Substitutions in a minibinder against a bacterial FeS assembly SUF system protein

The target is a bacterial FeS assembly SUF system protein.

Target sequence: MPERIETPPAEPLNPIQRSLFANEVAEQIRTVYDPEIPVNVYDLGLIYDIQVDEAKNVHIVMTLTSPACPVAGTLPGEVEGAARQTPGVGKVSVELTWDPPFTIDRMPEDIRMMLGLD

Starting binder: QSAFARIDPRLFSPAELRFLEAMRGFARGRFLGPGGSRAEYRRAAAEFPSEREPRELFERMLRSFRAARAR

Computed backbone of the complex, before any changes:
Amino acid sequence: MPERIETPPAEPLNPIQRSLFANEVAEQIRTVYDPEIPVNVYDLGLIYDIQVDEAKNVHIVMTLTSPACPVAGTLPGEVEGAARQTPGVGKVSVELTWDPPFTIDRMPEDIRMMLGLD
Amino acid sequence: QSAFARIDPRLFSPAELRFLEAMRGFARGRFLGPGGSRAEYRRAAAEFPSEREPRELFERMLRSFRAARAR
């Protein structure tokens, strides 16, 4: 029995592996678009943090730039759903916050420039 | 002087350029100050059959800008 090929328990992720897995989650989040601007929510800088523990559980901290925008209220659920598509992911949670307040410095420079925010 | 001016306008149709300018105006209002007309921006977007075309257009603009900077 032990001599046969077996699937060992998943090894706990080290910090480098957690960072690499966070990049995989980010790629899934890039499929989620802002309802008004034709840019994904990750490239808009709306994702404050993607926290991955050693068991591949994921906690995402994000914001919305316009709390008064009624269509933006669906984004946290869309981000959660996209992150759940990451192969091998454990539990996924999303925290919505406005602290710190959003600033355009969170956007990559080329995105800012193309949006006219430079 | 806008970074948008570095984009070769011959790579885009007039309707695409109108959309990109309206999008930039709306984005400035949304992210840098009060206002920006959703209605005006939505009218510019209405020249496209779906949300996919504006997304692909933005990606084409971004790729063109990145290529120009890499030179």

All structures and binding effects described here are computed, not measured.

Q: Step 1 puts leucine in place of the binder's Pro54, which rests against the target's Pro38 from helix 4. How does predicted affinity change?

A: It rises, and this variant becomes the current lead. Leu54 only grazes the target's Pro38, so its contacts do not explain the gain. Leucine may simply suit the helix better.

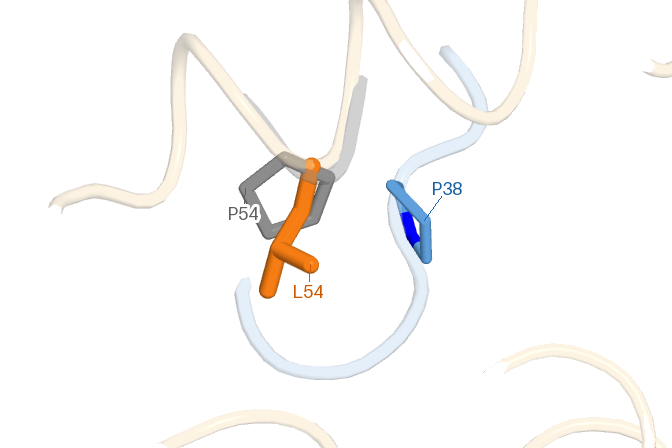
Leucine in place of Pro54 near the target's Pro38, with the old side chain gray, the new one orange and target residues blue. The close-ups each come from a single predicted structure, whose polar contacts are dashed; the text counts only contacts that most of the models share.

Q: Step 2 tries tryptophan in place of Phe4 (helix 1), which touches the target's Met113, and histidine in place of Arg38 (helix 3), which forms a salt bridge with the target's Glu36. Is this variant predicted to bind worse?

A: No, about equally, so the lead stays. Neither new residue keeps a steady target contact, suggesting that both old contacts are dispensable.

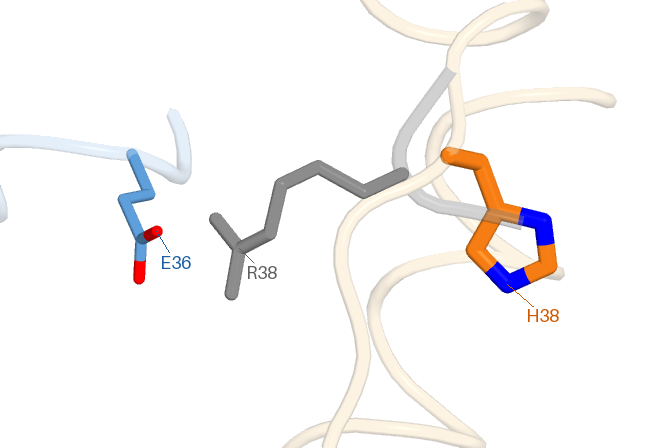
Histidine in place of Arg38, with the target's Glu36.

Q: Step 3 puts valine in place of loop residue Ile7, isoleucine in place of Met23 and valine in place of Leu32 (both helix 2), and phenylalanine in place of Leu54. On the target, the old residues touch Met114, Pro38 and Leu115, Ile104 and Leu117, and (lightly) Pro38, respectively. Does modelled recognition improve?

A: No, it worsens. Val7 and Phe54 both make contact, but Ile23 loses the target's Leu115 and Val32 only brushes its Leu117. Shorter reach in helix 2 may be the cost, though no substitution is isolated.

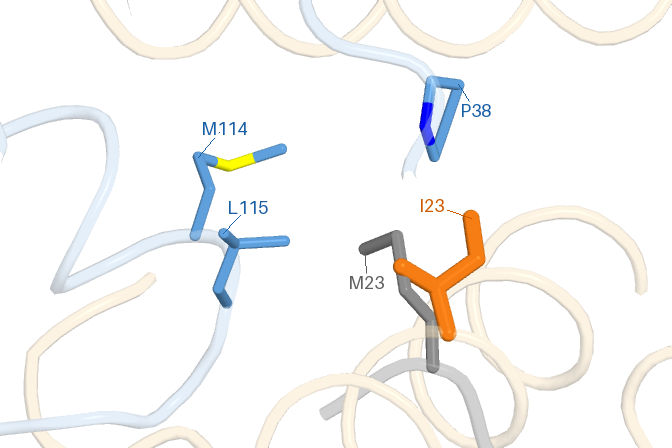
Isoleucine in place of Met23, with the target's Pro38, Met114 and Leu115.

Q: Step 4 tries proline in place of Arg55, which lies in helix 4 against the target's Tyr33 and Pro38. Is predicted binding better, or not?

A: Not. It's worse. Pro55 touches the same residues, so contacts do not explain the drop. Proline lacks a backbone NH and may disturb the helix.

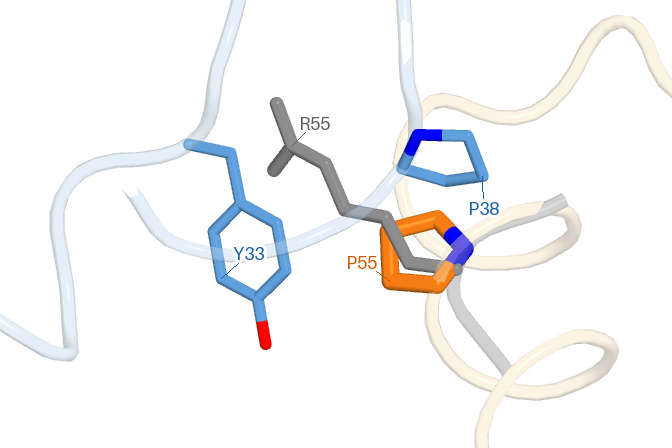
Proline in place of Arg55, with the target's Tyr33 and Pro38.

Q: Step 5 combines proline in place of Arg55 with arginine in place of Phe4, phenylalanine in place of Leu20 and leucine in place of Arg24. In helix 2, Leu20 grazes the target's Met114, while Arg24 hydrogen-bonds to the target backbone at Met113 and Met114 and touches Leu115 and Gly116. What happens to predicted affinity?

A: It falls. Phe20 settles against the target's Met114, but Arg4 has no steady partner and Leu24 keeps only the target's Leu115. Losing the hydrogen bonds may hurt, although Pro55 is already unfavorable alone.

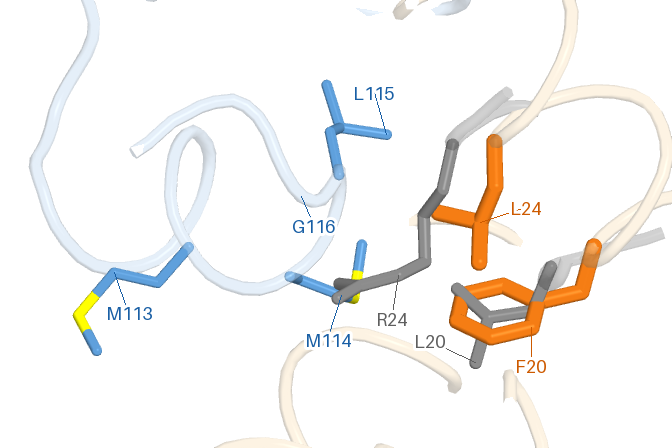
Leucine in place of Arg24 and phenylalanine in place of Leu20, with the target's Met113 through Gly116.

Q: Step 6 puts methionine in place of both Phe31 (helix 2) and Phe58 (helix 4). Phe31 touches the target's Ile37, Thr65, Phe102, Met107 and Leu117, and Phe58 its Pro38, Val39, Ile111 and Met114. Is the variant expected to bind worse?

A: Yes, worse. Met31 loses the target's Ile37, and Met58 its Val39 and Ile111. Flexible chains may fill these hydrophobic sites less well than rings, but either substitution could be responsible.

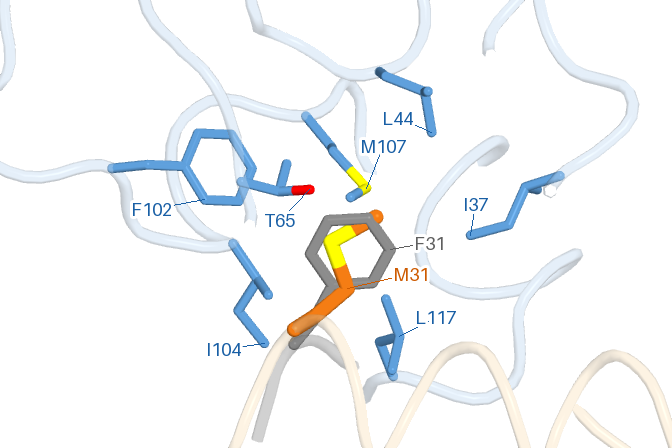
Methionine in place of Phe31, with target residues including Ile37, Phe102 and Met107.

Q: Step 7 tries glutamine in place of the backbone-bonding Arg24 and tyrosine in place of Glu59, which just reaches the target's Tyr33 from helix 4. Does predicted recognition improve?

A: Yes, and both substitutions enter the lead. Gln24 keeps the bond to the target's Met114 backbone. Tyr59 lies against the target's Tyr33 and Val39 and hydrogen-bonds to its Asn40 and Asp43. A ring tipped with a hydroxyl plausibly suits this partly polar patch, where glutamate could be repelled by the aspartate.

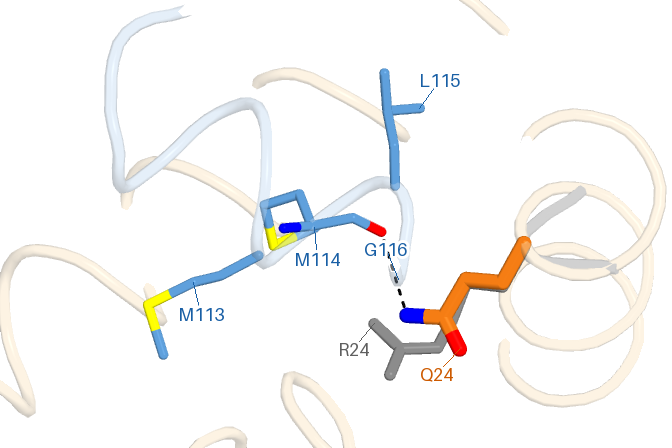
Glutamine in place of Arg24, with the target's Met113 through Gly116.

Q: Step 8 puts leucine in place of Arg6 (helix 1), leucine in place of Pro34 (a loop), glutamate in place of Arg42 (helix 3) and methionine in place of Phe65 (helix 4). Arg6 touches the target's Met113 and pairs with its Asp118, Phe65 touches its Asp110, Met113 and Met114, and the others have no steady contact. Is computed binding better, or not?

A: Better, yes, and all four are carried forward. Leu6 keeps the target's Met113 without the salt bridge, Met65 keeps the old partners, and Leu34 and Glu42 still have none. The binder's Gln24 adds a bond to the target's Met113 backbone, but the source of the gain is unclear.

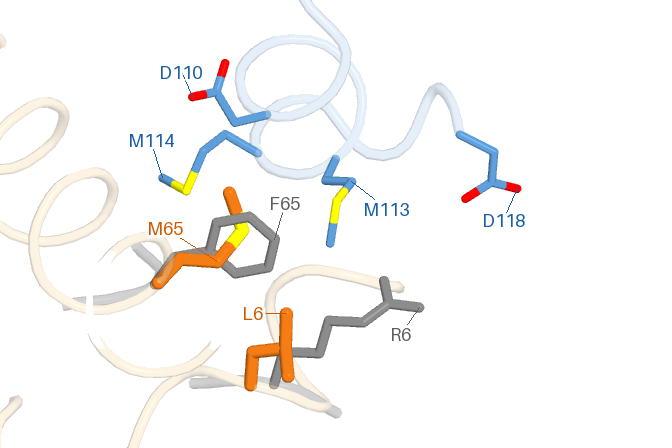
Methionine in place of Phe65 and leucine in place of Arg6, with the target's Asp110, Met113, Met114 and Asp118.

Q: Step 9 returns arginine in place of Gln24, which bonds to the target backbone at Met113 and Met114. How does predicted affinity respond?

A: It holds steady, and Gln24 stays. Arginine makes the same bonds, so either donor seems to serve. This points to Tyr59 as the likelier source of the gain in step 7.

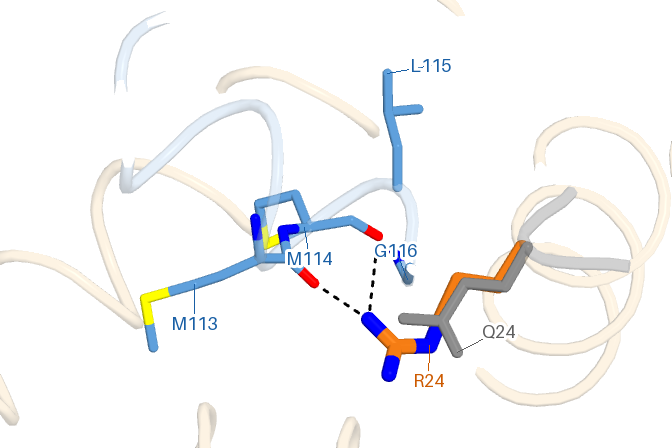
Arginine in place of Gln24, with the target's Met113 through Gly116.

Q: Step 10 tries arginine in place of Leu32, which touches the target's Ile104 and Leu117. Is predicted binding worse?

A: No, about equal, and the lead is unchanged. Arg32 loses the target's Ile104 but still touches its Leu117 and bonds to that residue's backbone, perhaps an even trade.

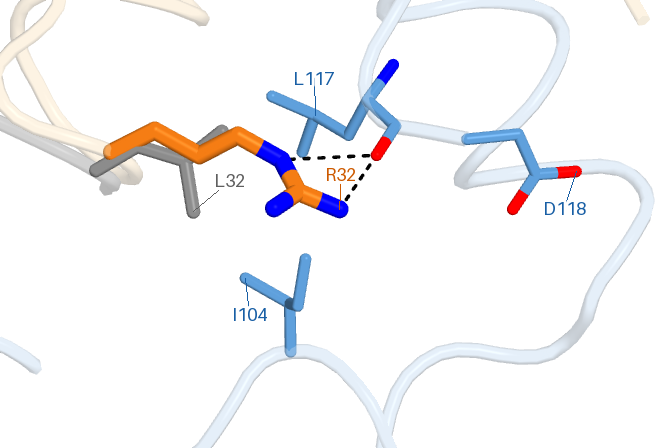
Arginine in place of Leu32, with the target's Ile104, Leu117 and Asp118.

Q: Step 11 puts leucine in place of Ala27, asparagine in place of Arg28, isoleucine in place of Phe31 (all helix 2) and glycine in place of Arg69 (helix 4). Ala27 touches the target's Leu115, Arg28 bonds to its Gly116 backbone, Phe31 fills the site around its Phe102, and Arg69 pairs with its Glu109 and touches its Met113. Does modelled recognition improve?

A: No, it worsens greatly. Leu27 adds the target's Ile37, but Asn28 and Ile31 make only faint contact and Gly69 makes no steady one. The losses may add up, or the larger Leu27 may push helix 2 away.

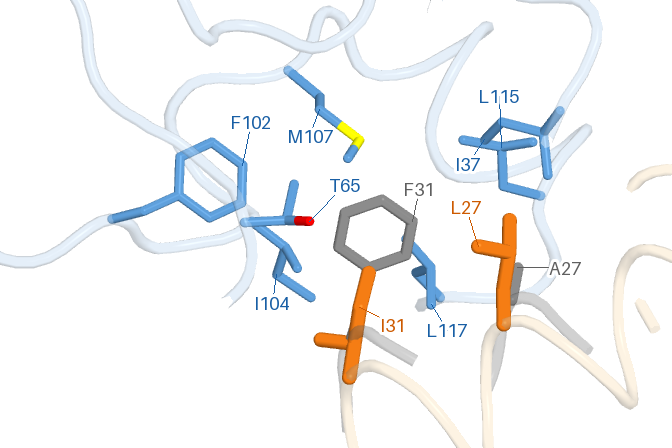
Isoleucine in place of Phe31 and leucine in place of Ala27, with target residues including Ile37, Phe102 and Leu115.

Q: Step 12 tries proline in place of Gln1, at the binder's tip, with no steady target contact. Is predicted binding better, or not?

A: Not better; essentially unchanged, so Gln1 stays. Pro1 brushes the target's Met113, and the binder's Ser2 loses a hydrogen bond to the target's Asp118. Neither seems to matter much.

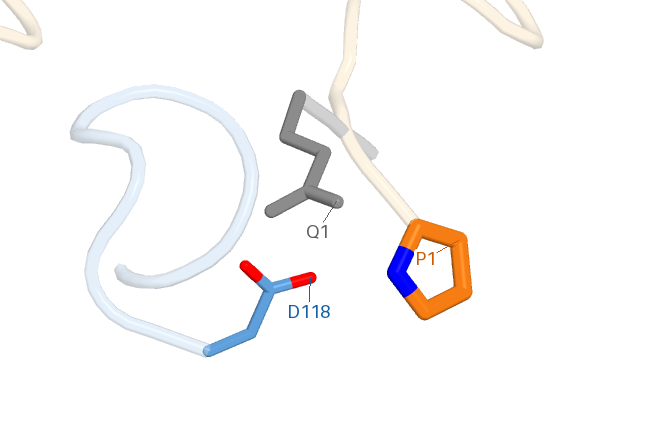
Proline in place of Gln1 near the target's Asp118, with the old binder laid onto the new pose.

Q: Step 13 puts lysine in place of Arg28, which touches the target's Gly116 and bonds to its backbone. What happens to predicted affinity?

A: It holds steady, and the lead stands. Lys28 keeps the contact without the bond, which therefore looks optional.

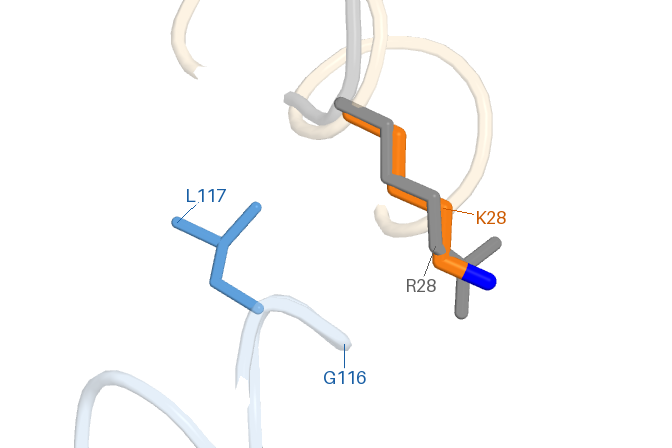
Lysine in place of Arg28, with the target's Gly116 and Leu117.

Q: Step 14 tries leucine in place of Phe31, which now touches the target's Ile37, Thr65, Phe102, Ile104, Met107 and Leu117. Is the variant expected to bind worse?

A: No, about equally, and Phe31 stays. Leu31 retains only the target's Thr65, so the contacts do not explain this tolerance. The ring appears not to be essential.

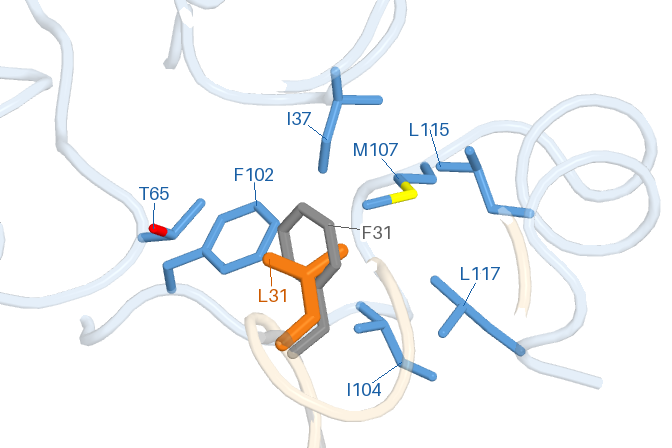
Leucine in place of Phe31, with target residues including Thr65, Phe102 and Leu117.

Q: Step 15 puts tyrosine in place of Arg28, beside the target's Gly116, and isoleucine in place of Phe31, in that same broad site. Does predicted recognition improve?

A: No, it worsens. Tyr28 skims the target's Gly116 and Leu117, and Ile31 keeps only its Ile37 and Leu117. Since leucine loses contacts harmlessly, isoleucine's branching near the backbone may be the trouble, though Tyr28 could also be.

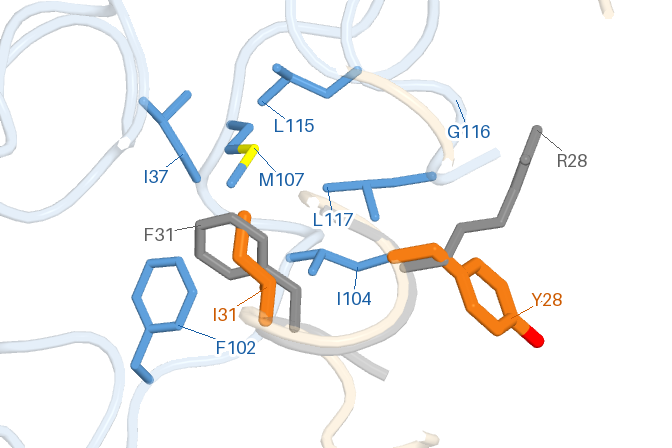
Isoleucine in place of Phe31 and tyrosine in place of Arg28, with target residues including Ile37, Gly116 and Leu117.

Q: Step 16 tries valine in place of Arg28, the partner of the target's Gly116. Is computed binding better, or not?

A: Not better; about the same, and Arg28 stays. Val28 only grazes the target's Leu115, Gly116 and Leu117, so this position seems to need neither charge nor length.

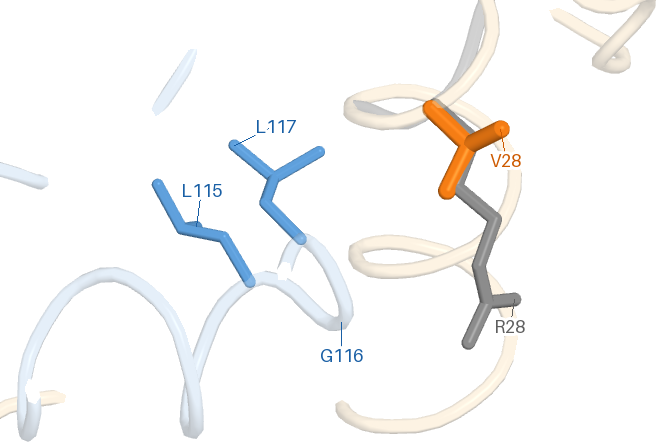
Valine in place of Arg28, with the target's Leu115, Gly116 and Leu117.

Q: Step 17 puts tyrosine in place of Phe31, in the site around the target's Phe102. How does predicted affinity change?

A: It holds steady, leaving the lead as it is. Tyr31 keeps all the same partners, and its hydroxyl apparently fits without adding anything.

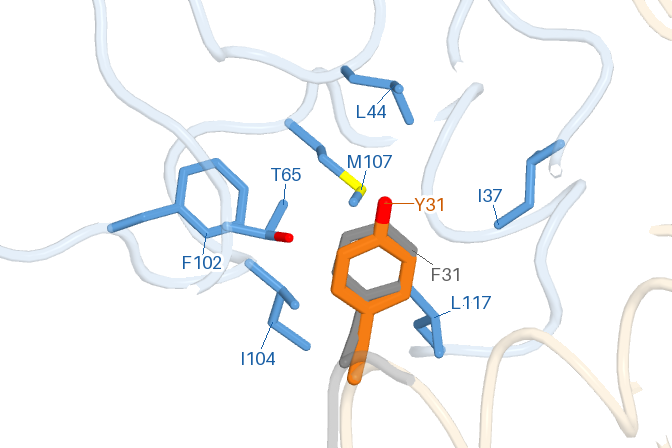
Tyrosine in place of Phe31, with target residues including Ile37, Thr65 and Phe102.

Q: Step 18 tries alanine in place of Tyr41 (helix 3), which bonds to the target's Glu36 backbone, and methionine in place of Phe58, which touches its Pro38, Val39, Ile111 and Met114. Is predicted binding worse?

A: Yes, far worse. Ala41 has no steady contact, and Met58 again loses the target's Val39 and Ile111. Both variants carrying Met58 fare poorly, hinting that the ring matters, but losing Tyr41 may contribute as much or more.

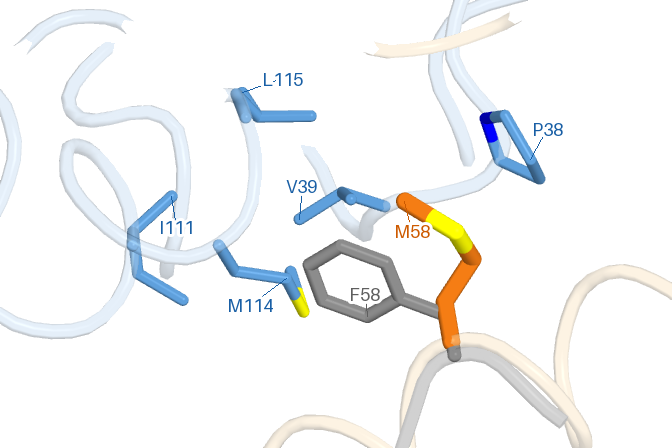
Methionine in place of Phe58, with target residues including Pro38, Val39, Ile111 and Met114.

Q: Step 19 puts tryptophan in place of Phe26, which lies in helix 2 against the target's Glu36 and Ile37. Does modelled recognition improve?

A: No; it is essentially unaffected, and Phe26 stays. Trp26 keeps only the target's Ile37, so the larger ring seems tolerated but unhelpful.

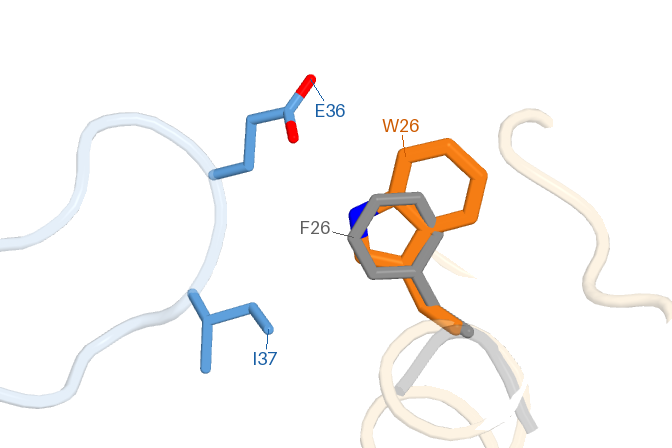
Tryptophan in place of Phe26, with the target's Glu36 and Ile37.

The best design is the lead from step 8, carrying Leu6, Gln24, Leu34, Glu42, Leu54, Tyr59 and Met65. It has a confidently modelled interface and is predicted to bind far better than the starting binder.

Final binder: QSAFALIDPRLFSPAELRFLEAMQGFARGRFLGLGGSRAEYERAAAEFPSERELRELFYRMLRSMRAARAR

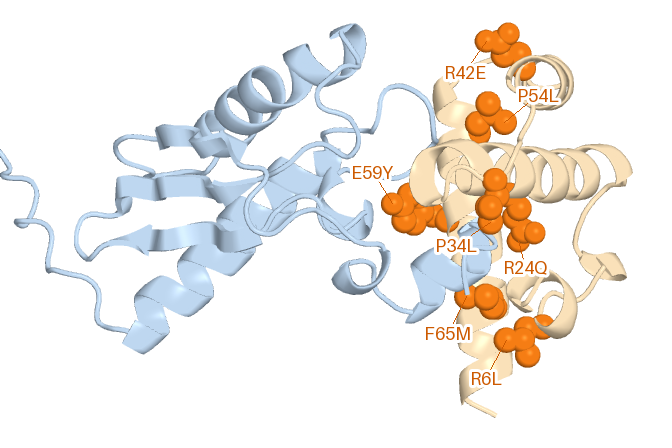
The final complex, with the target pale blue, the binder pale orange and side chains that differ from the start as orange spheres.

The predictions favor an interface carried by the binder's helices 2 and 4, covering the target's loop from Tyr33 to Asn40 and its stretch from Asp110 to Leu117. In helix 4, they favor leucine over proline at 54, phenylalanine at 58 for the hydrophobic site between the target's Val39 and Ile111, and tyrosine at 59 to reach its Asn40 and Asp43. In helix 2, they favor glutamine or arginine at 24 to bond to the target backbone, and phenylalanine, tyrosine or leucine at 31. Binder position 28 accepts arginine, lysine or valine, and 32 accepts leucine or arginine.

The clearest thing to avoid is proline at binder position 55. Methionine at 58, isoleucine at 31, and replacing Met23, Gln24, Ala27, Tyr41 or Arg69 with the side chains tried in the weaker variants also look risky, though that evidence comes only from combined substitutions.